The target is a bacterial transcriptional regulator of the ArsR family, possibly just one domain of it. The site is largely helical, with adjoining loops and strands, and mixes charged and hydrophobic side chains.

Target sequence: MNVLLKALNDPIRREILEMLKKGDLTAGEISSAFEVSKPTISHHLDLLRQAELVVSIKKGQYVYYSLNASMLEELLAWIMTLKK

The binder is a nanobody, which starts as: EVQLVESGGGVVQPGGSLRLSCAASGFTISDVGMYWYRQAAGIERELIAYILSNGWIRYVDSVKGRFTISRDNSENTMYLQMNSLRAEDTGLYYCARLGDDDDDDDDDYGASTHWGQGTLVTVSS

Folding the sequences together gives this model.
Amino acid sequence: MNVLLKALNDPIRREILEMLKKGDLTAGEISSAFEVSKPTISHHLDLLRQAELVVSIKKGQYVYYSLNASMLEELLAWIMTLKK
Amino acid sequence: EVQLVESGGGVVQPGGSLRLSCAASGFTISDVGMYWYRQAAGIERELIAYILSNGWIRYVDSVKGRFTISRDNSENTMYLQMNSLRAEDTGLYYCARLGDDDDDDDDDYGASTHWGQGTLVTVSS
């Protein structure tokens, strides 16, 4: 849980997740959307992947990042336990 | 081999419209991010709009509301519809595909990409 919450606590990482709601993207495409270095975006993607908020999938010659629906459902389920 | 061929440039009056085309070959445009840049005399190329493989679109403020990027996957072609053209829109317009694996030196948008020759847009009063 702590890793998940830390991964969500960054505006760049939240914007990456918003972009991925529309569909999968390569790391290069994600990097090009921000005015920060590729290594900085790679680090953000690593944090999202470690939190299991995204997964990487090879499609042809490219590696795409995709939202992990199972982890999002686990987060929602935990939030629901806090509501009576 | 990857090729990008821009077309549709020309001379127009202020307030006029043009539609640029970027015909791609050697790859599928819906698999990658596609970008429009322009270069006015004495200025570095500037990114003006892009459409990512998943359809995410962004424009810079100077063209937002006037320019529309789109693509036709069946024609493997990206478009830039330019409306309400101004003198400051004059320049050479390039399409680009996001390049690839040489990551370390390619923080600049232009350095990591395949480019076309460009198509000239002149807005003159």
């Amino acid at each position: 849980m702590n890793v998940l919450l830390k991964a969500l606590n960054d505006p760049i990482r939240r914007e990456i997740l918003e972009m991925l709601k529309k569909g999968d993207l390569t790391a290069g495409e994600i990097s090009s959307a921000f005015e920060v270095s590729k290594p900085t975006i790679s680090h953000h993607l690593d944090l999202l992947r470690q939190a299991e908020l995204v997964v990487s999938i090879k499609k042809g010659q490219y590696v795409y990042y995709s939202l992990n629906a199972s982890m999002l459902e686990e987060l929602l389920a935990w939030i629901m336990t806090l509501k009576k | 081999e990857v090729q990008l061929v821009e077309s549709g440039g020309g001379v127009v009056q202020p307030g006029g419209s043009l539609r640029l085309s970027c015909a791609a070959s050697g790859f599928t445009i819906s698999d990658v991010g596609m970008y429009w840049y322009r270069q006015a005399a004495g200025i570095e190329r500037e990114l003006i709009a892009y459409i990512l493989s998943n359809g995410w679109i962004r424009y810079v403020d100077s063209v937002k509301g006037r320019f529309t990027i789109s693509r036709d996957n069946s024609e493997n072609t990206m478009y830039l519809q330019m409306n309400s053209l101004r003198a400051e829109d004059t320049g050479l317009y390039y399409c680009a595909r996001l390049g690839d694996d040489d990551d370390d030196d390619d923080d600049d948008y232009g350095a990591s990409t395949h480019w076309g020759q460009g198509t000239l847009v002149t807005v003159s009063s």

All structures and binding outcomes here are predictions, with no affinity measurements behind them. Residues are numbered sequentially along each chain, not by an antibody scheme. Each round makes one mutation in the parent sequence, meaning the best design so far.

## Round 1: N54D

N54D is predicted to destabilize the complex severely. In CDR2, Asn54 hydrogen-bonds to the backbone of target Met19 and Gly23 and rests against Lys22 and Leu25, while the Asp variant has no reliable pose. Asn can donate hydrogen bonds to backbone carbonyls and charged Asp cannot, which probably explains the loss.

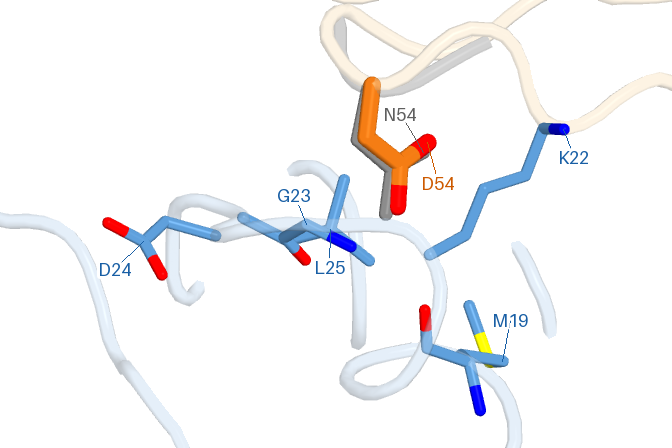
N54D laid onto the parent's pose near target Met19, Lys22, Gly23 and Leu25, with the old side chain gray, the new one orange and target residues blue. Only one of the repeated predictions is pictured each time, with dashes for its possible hydrogen bonds; the discussion ignores those that don't recur across predictions.

## Round 2: A111F

A111F scores about level with the parent sequence. Ala111 in CDR3 has no consistent contact, whereas Phe reaches target Ser32. A ring against a small polar residue apparently adds little, so Ala stays.

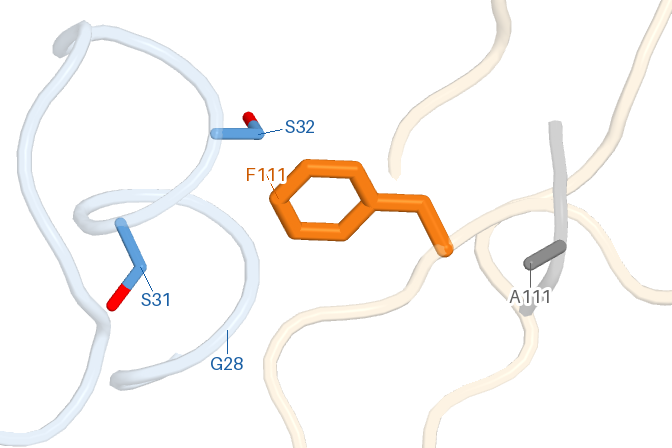
A111F near target Gly28, Ser31 and Ser32, with the old binder laid onto the new pose.

## Round 3: W56F

W56F is predicted to weaken binding. Trp56 in CDR2 lies against target Glu18, Met19 and Lys22, and Phe keeps only the first two. The binder also shifts, and its Tyr35 loses a hydrogen bond to target Ser32. A ring with no polar group may be a poorer match for this charged patch.

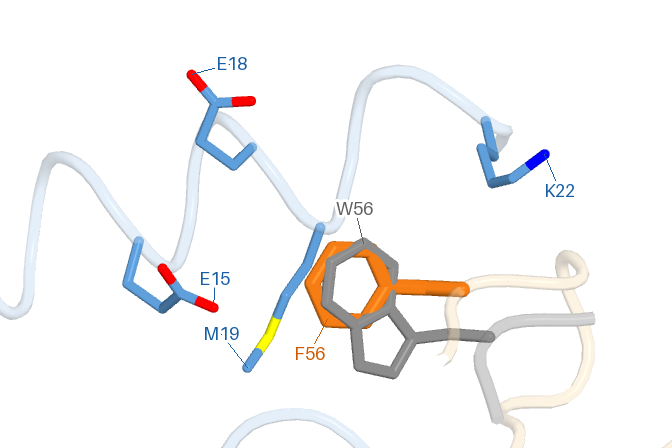
W56F beside target Glu15, Glu18, Met19 and Lys22.

## Round 4: G55D

Predicted binding is essentially unchanged by G55D. The pose moves, but Gly and Asp alike only graze target Lys22 from CDR2. No salt bridge forms despite the opposite charges, and the mutation is dropped.

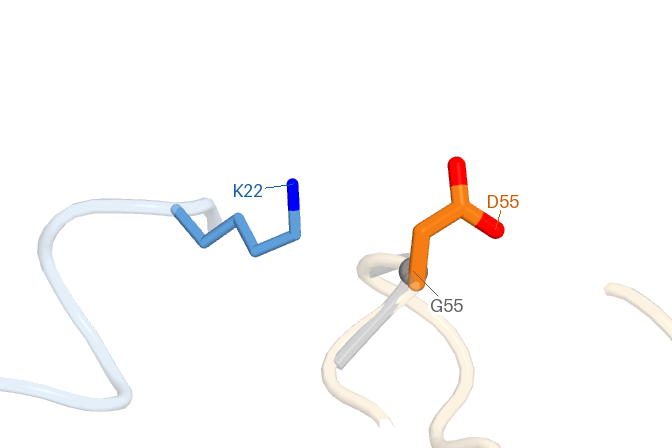
G55D next to target Lys22.

## Round 5: S53A

S53A scores far below the parent sequence. Ser53 in CDR2 hydrogen-bonds to target Glu29 through both backbone and side chain, and with Ala the binder cannot be placed with confidence. Since only the hydroxyl is removed, its bond to the carboxylate looks like an anchor.

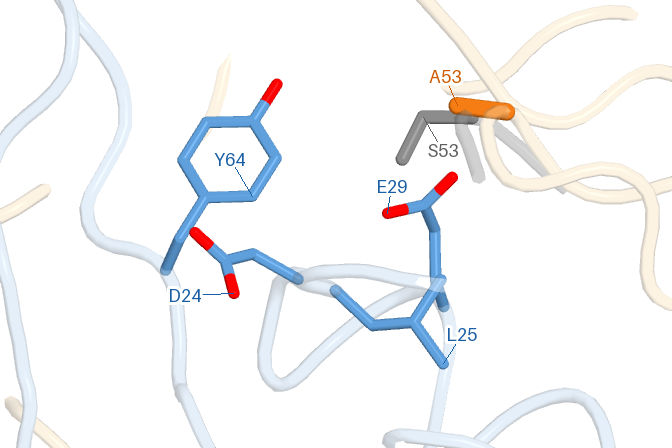
S53A with target Asp24, Leu25, Glu29 and Tyr64.

## Round 6: D31R

D31R is predicted to destabilize the complex. Asp31 in CDR1 hydrogen-bonds to target Tyr64 through its backbone, and the Arg variant finds no dependable pose. Arg has the same backbone, so that contact alone does not explain the result.

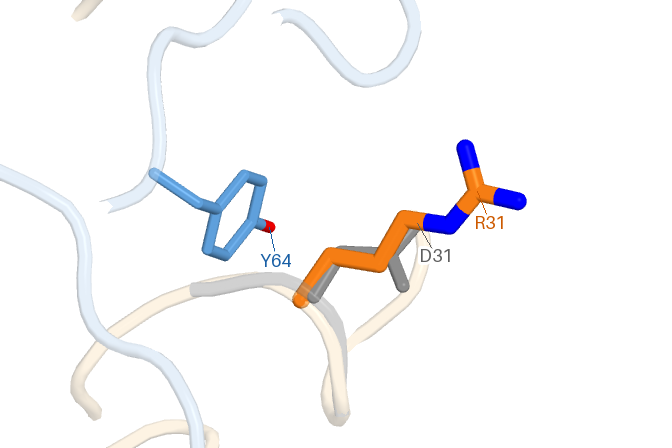
D31R near target Tyr64.

## Round 7: R58K

With R58K, the design scores on a par with the parent sequence. Arg58 in CDR2 makes a salt bridge to target Glu15 and a hydrogen bond to the backbone of Ala33. Lys only brushes both, while binder Tyr109 gains contact with target Lys38. The Arg contacts seem dispensable or compensated, but with no gain, Arg stays.

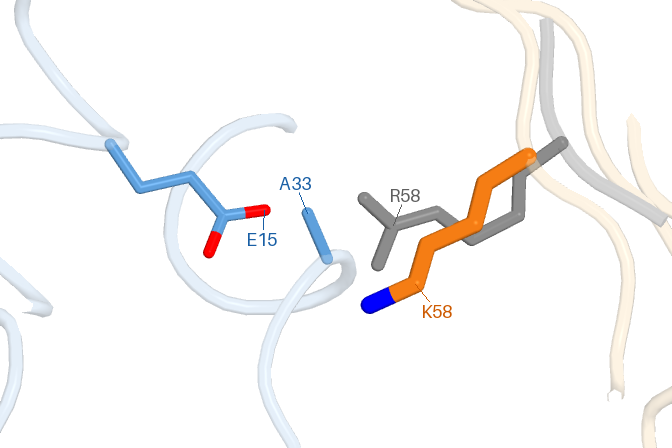
R58K with target Glu15 and Ala33.

## Round 8: A111V

A111V makes no appreciable difference to predicted binding. Neither side chain stays in contact with the target, which fits the idea that this CDR3 position is peripheral. The starting design remains the parent sequence.

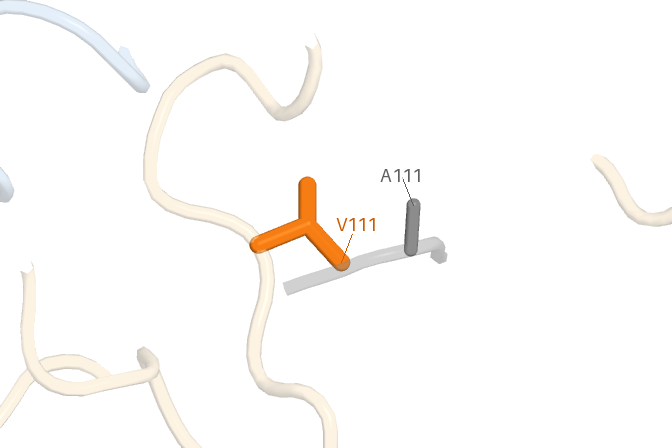
A111V with the old binder laid onto the new pose and no target residue close enough to draw.

## Round 9: L98P

L98P is predicted to stabilize the complex greatly, and this variant becomes the parent sequence. Leu98 in CDR3 touches target Gly28 and Glu29, while Pro touches only Gly28, but the binder settles differently. Its Tyr35 trades a hydrogen bond to target Ser32 for one to the Glu29 backbone, framework Leu47 meets target Glu35, and binder Arg97 hydrogen-bonds to target Tyr62.

Proline restricts the backbone, so the benefit plausibly comes from a loop shape that positions other residues better.

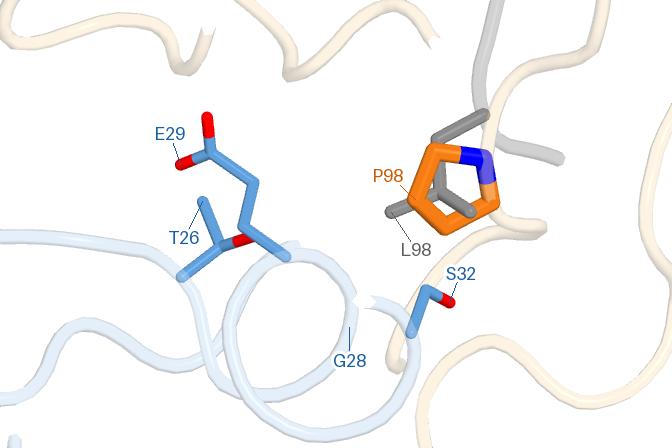
L98P near target Thr26, Gly28, Glu29 and Ser32.

## Round 10: G33R

G33R scores far below the new parent sequence. Gly33 in CDR1 makes a backbone hydrogen bond to target Glu29, whereas Arg simply leans on Glu29 and Ser32. The pose shifts, binder Tyr35 loses its hold on those same residues, and binder Val32 leaves target Tyr62. There is probably too little room for a long side chain.

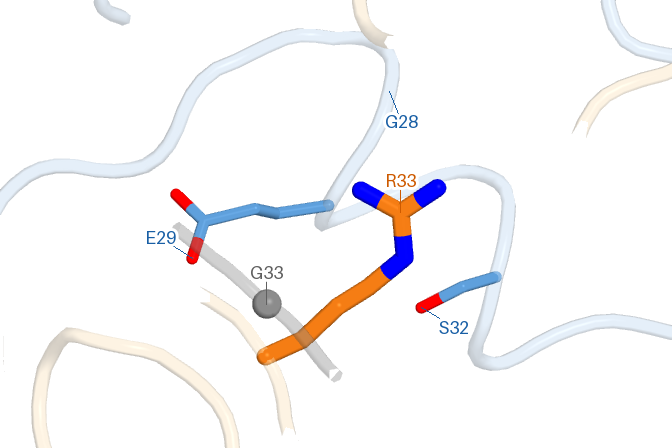
G33R with target Gly28, Glu29 and Ser32.

## Round 11: Y50R

Y50R is predicted to weaken binding sharply. Tyr50 in CDR2 sits against target Ala33 and hydrogen-bonds to its backbone. Arg keeps the packing but bonds to the target's Ser32 backbone instead. The binder moves, undoing the Tyr35 and Leu47 contacts gained in round 9, which suggests that Tyr50 helps hold that arrangement.

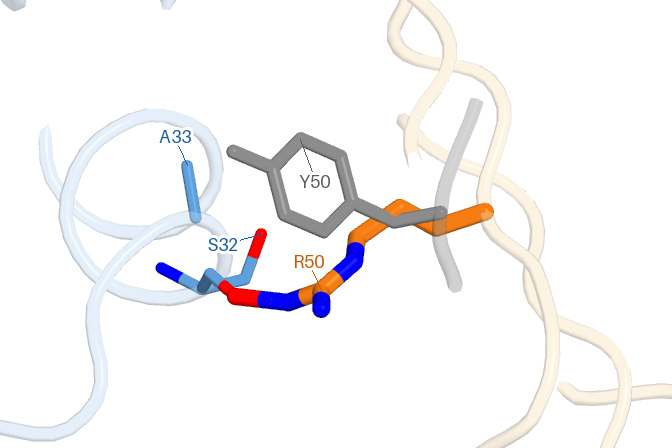
Y50R beside target Ser32 and Ala33.

## Round 12: Y109H

Y109H is predicted to destabilize the complex substantially. In the parent sequence, Tyr109 of CDR3 covers target Ala27 and Val63 and makes a backbone hydrogen bond to Ser31. His has no lasting contact, and binder Asp100 and Asp101 lose interactions around target Gln61 and Val63. The larger, more hydrophobic Tyr ring likely pins the loop down.

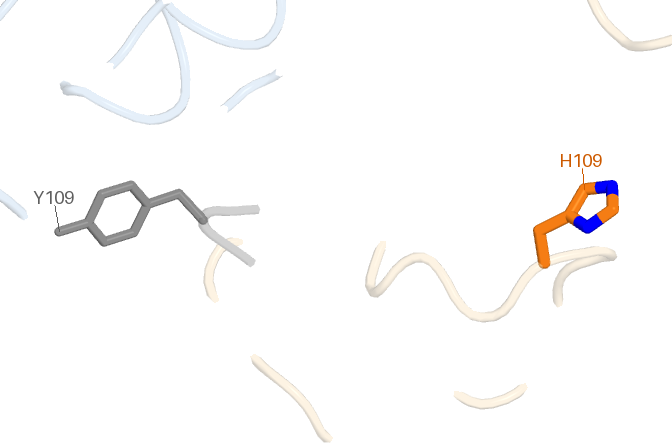
Y109H with the old binder laid onto the new pose and no target residue within drawing range.

## Round 13: Y50H

The Y50H variant scores far below the parent sequence. His still touches target Ala33 but lacks the hydrogen bond to its backbone, and binder Leu47, Pro98 and Asp100 all lose packing. Together with Y50R, this suggests that the position needs a donor held just where Tyr holds its hydroxyl.

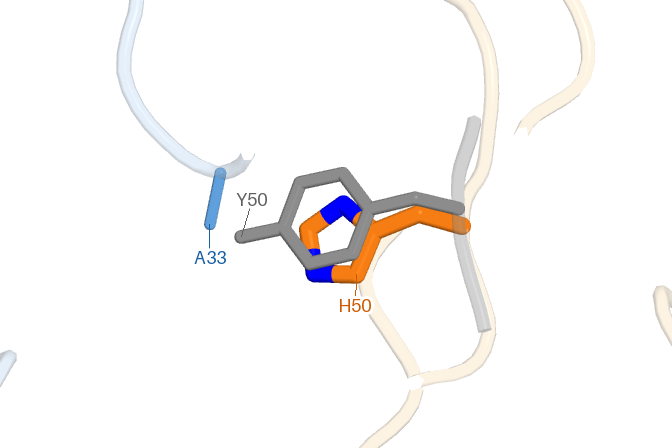
Y50H next to target Ala33.

## Round 14: G99A

G99A is predicted to weaken binding greatly. Neither residue contacts the target steadily, yet binder Val32 and Arg97 lose target Tyr62, and binder Asp100 loses target Gln61. The effect looks indirect: CDR3 may need a backbone turn that Gly adopts more easily than Ala.

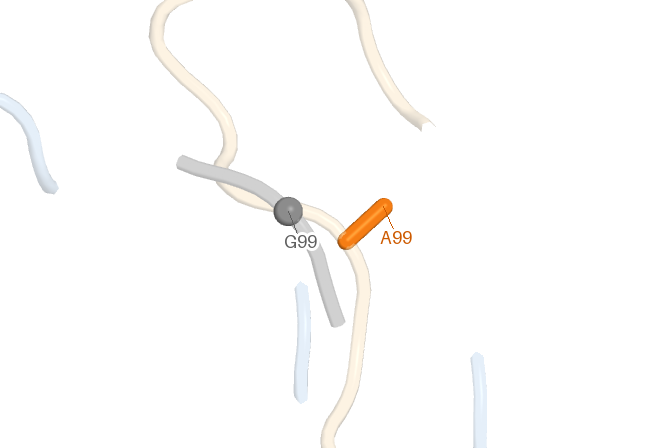
G99A, with no target residue near enough to show.

## Round 15: L52I

L52I scores far below the parent sequence. Leu52 in CDR2 nestles against target Leu25, while the Ile variant yields no trustworthy pose. The two are equal in size and similarly hydrophobic, so the likely cause is shape, with Ile branching closer to the backbone beside binder Ser53.

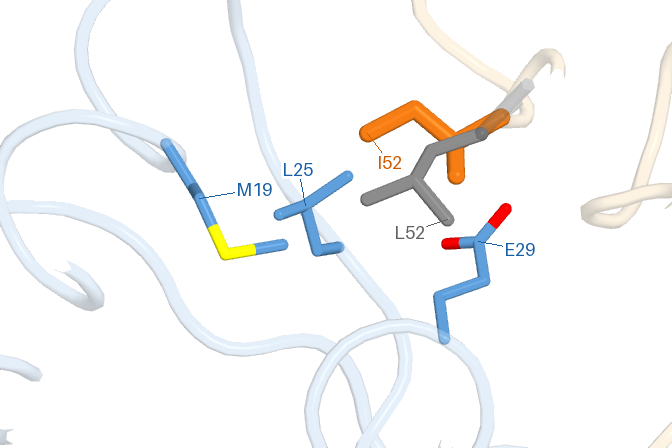
L52I with target Met19, Leu25 and Glu29.

## Round 16: W56Y

W56Y is predicted to strengthen binding and is kept. Tyr gives up Trp's contact with target Glu18, retains Met19 and Lys22, and adds a hydrogen bond to Glu15. Elsewhere, binder Leu47 reaches target Ala33, and target Tyr62 gains contact with binder Asp100 while losing Val32.

Since Phe scores below Trp, the hydroxyl is the likely advantage, although round 3 uses a different parent sequence.

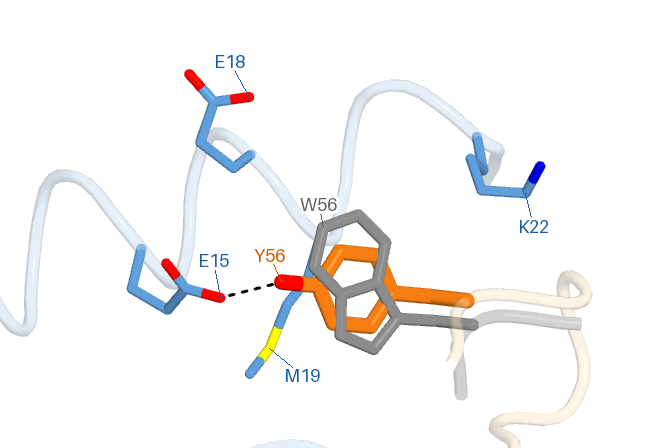
W56Y beside target Glu15, Glu18, Met19 and Lys22.

## What the target wants

The best design carries L98P and W56Y and scores far above the start, with a confidently predicted interface.

Final sequence: EVQLVESGGGVVQPGGSLRLSCAASGFTISDVGMYWYRQAAGIERELIAYILSNGYIRYVDSVKGRFTISRDNSENTMYLQMNSLRAEDTGLYYCARPGDDDDDDDDDYGASTHWGQGTLVTVSS

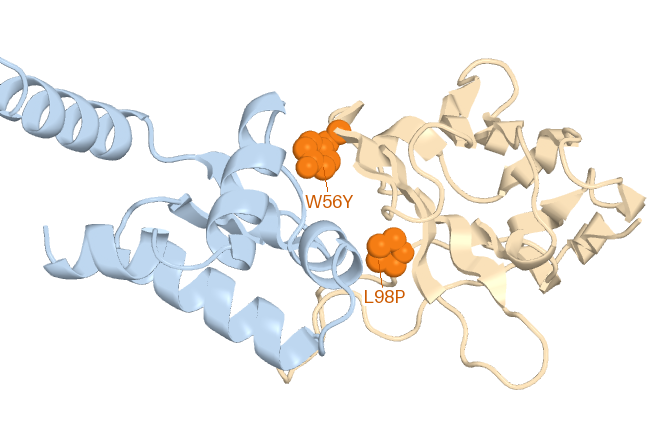
The final complex, with the target pale blue, the binder pale orange and the side chains changed by L98P and W56Y as orange spheres.

The predictions favor a closely fitted CDR2. That means a Ser53 hydroxyl for target Glu29, an Asn54 amide for the target backbone at Met19 and Gly23, Leu52 against target Leu25, and Tyr50 bonded to target Ala33. Binder position 56 does best with an aromatic ring that also hydrogen-bonds to target Glu15.

In CDR3, they favor Pro98 and Gly99, probably for loop shape, and Tyr109 over target Ala27 and Val63. In this arrangement, binder Arg97 and Asp100 to Asp102 engage the target from Gln61 to Val63, and Asp102 forms a salt bridge with target Lys58.

The mutations tried at binder positions 55, 58 and 111 make little predicted difference. The predictions argue against Arg at 31 or 33, and against even modest swaps that remove a well-placed donor (S53A, N54D), change branching (L52I) or add a side chain to the loop glycine (G99A).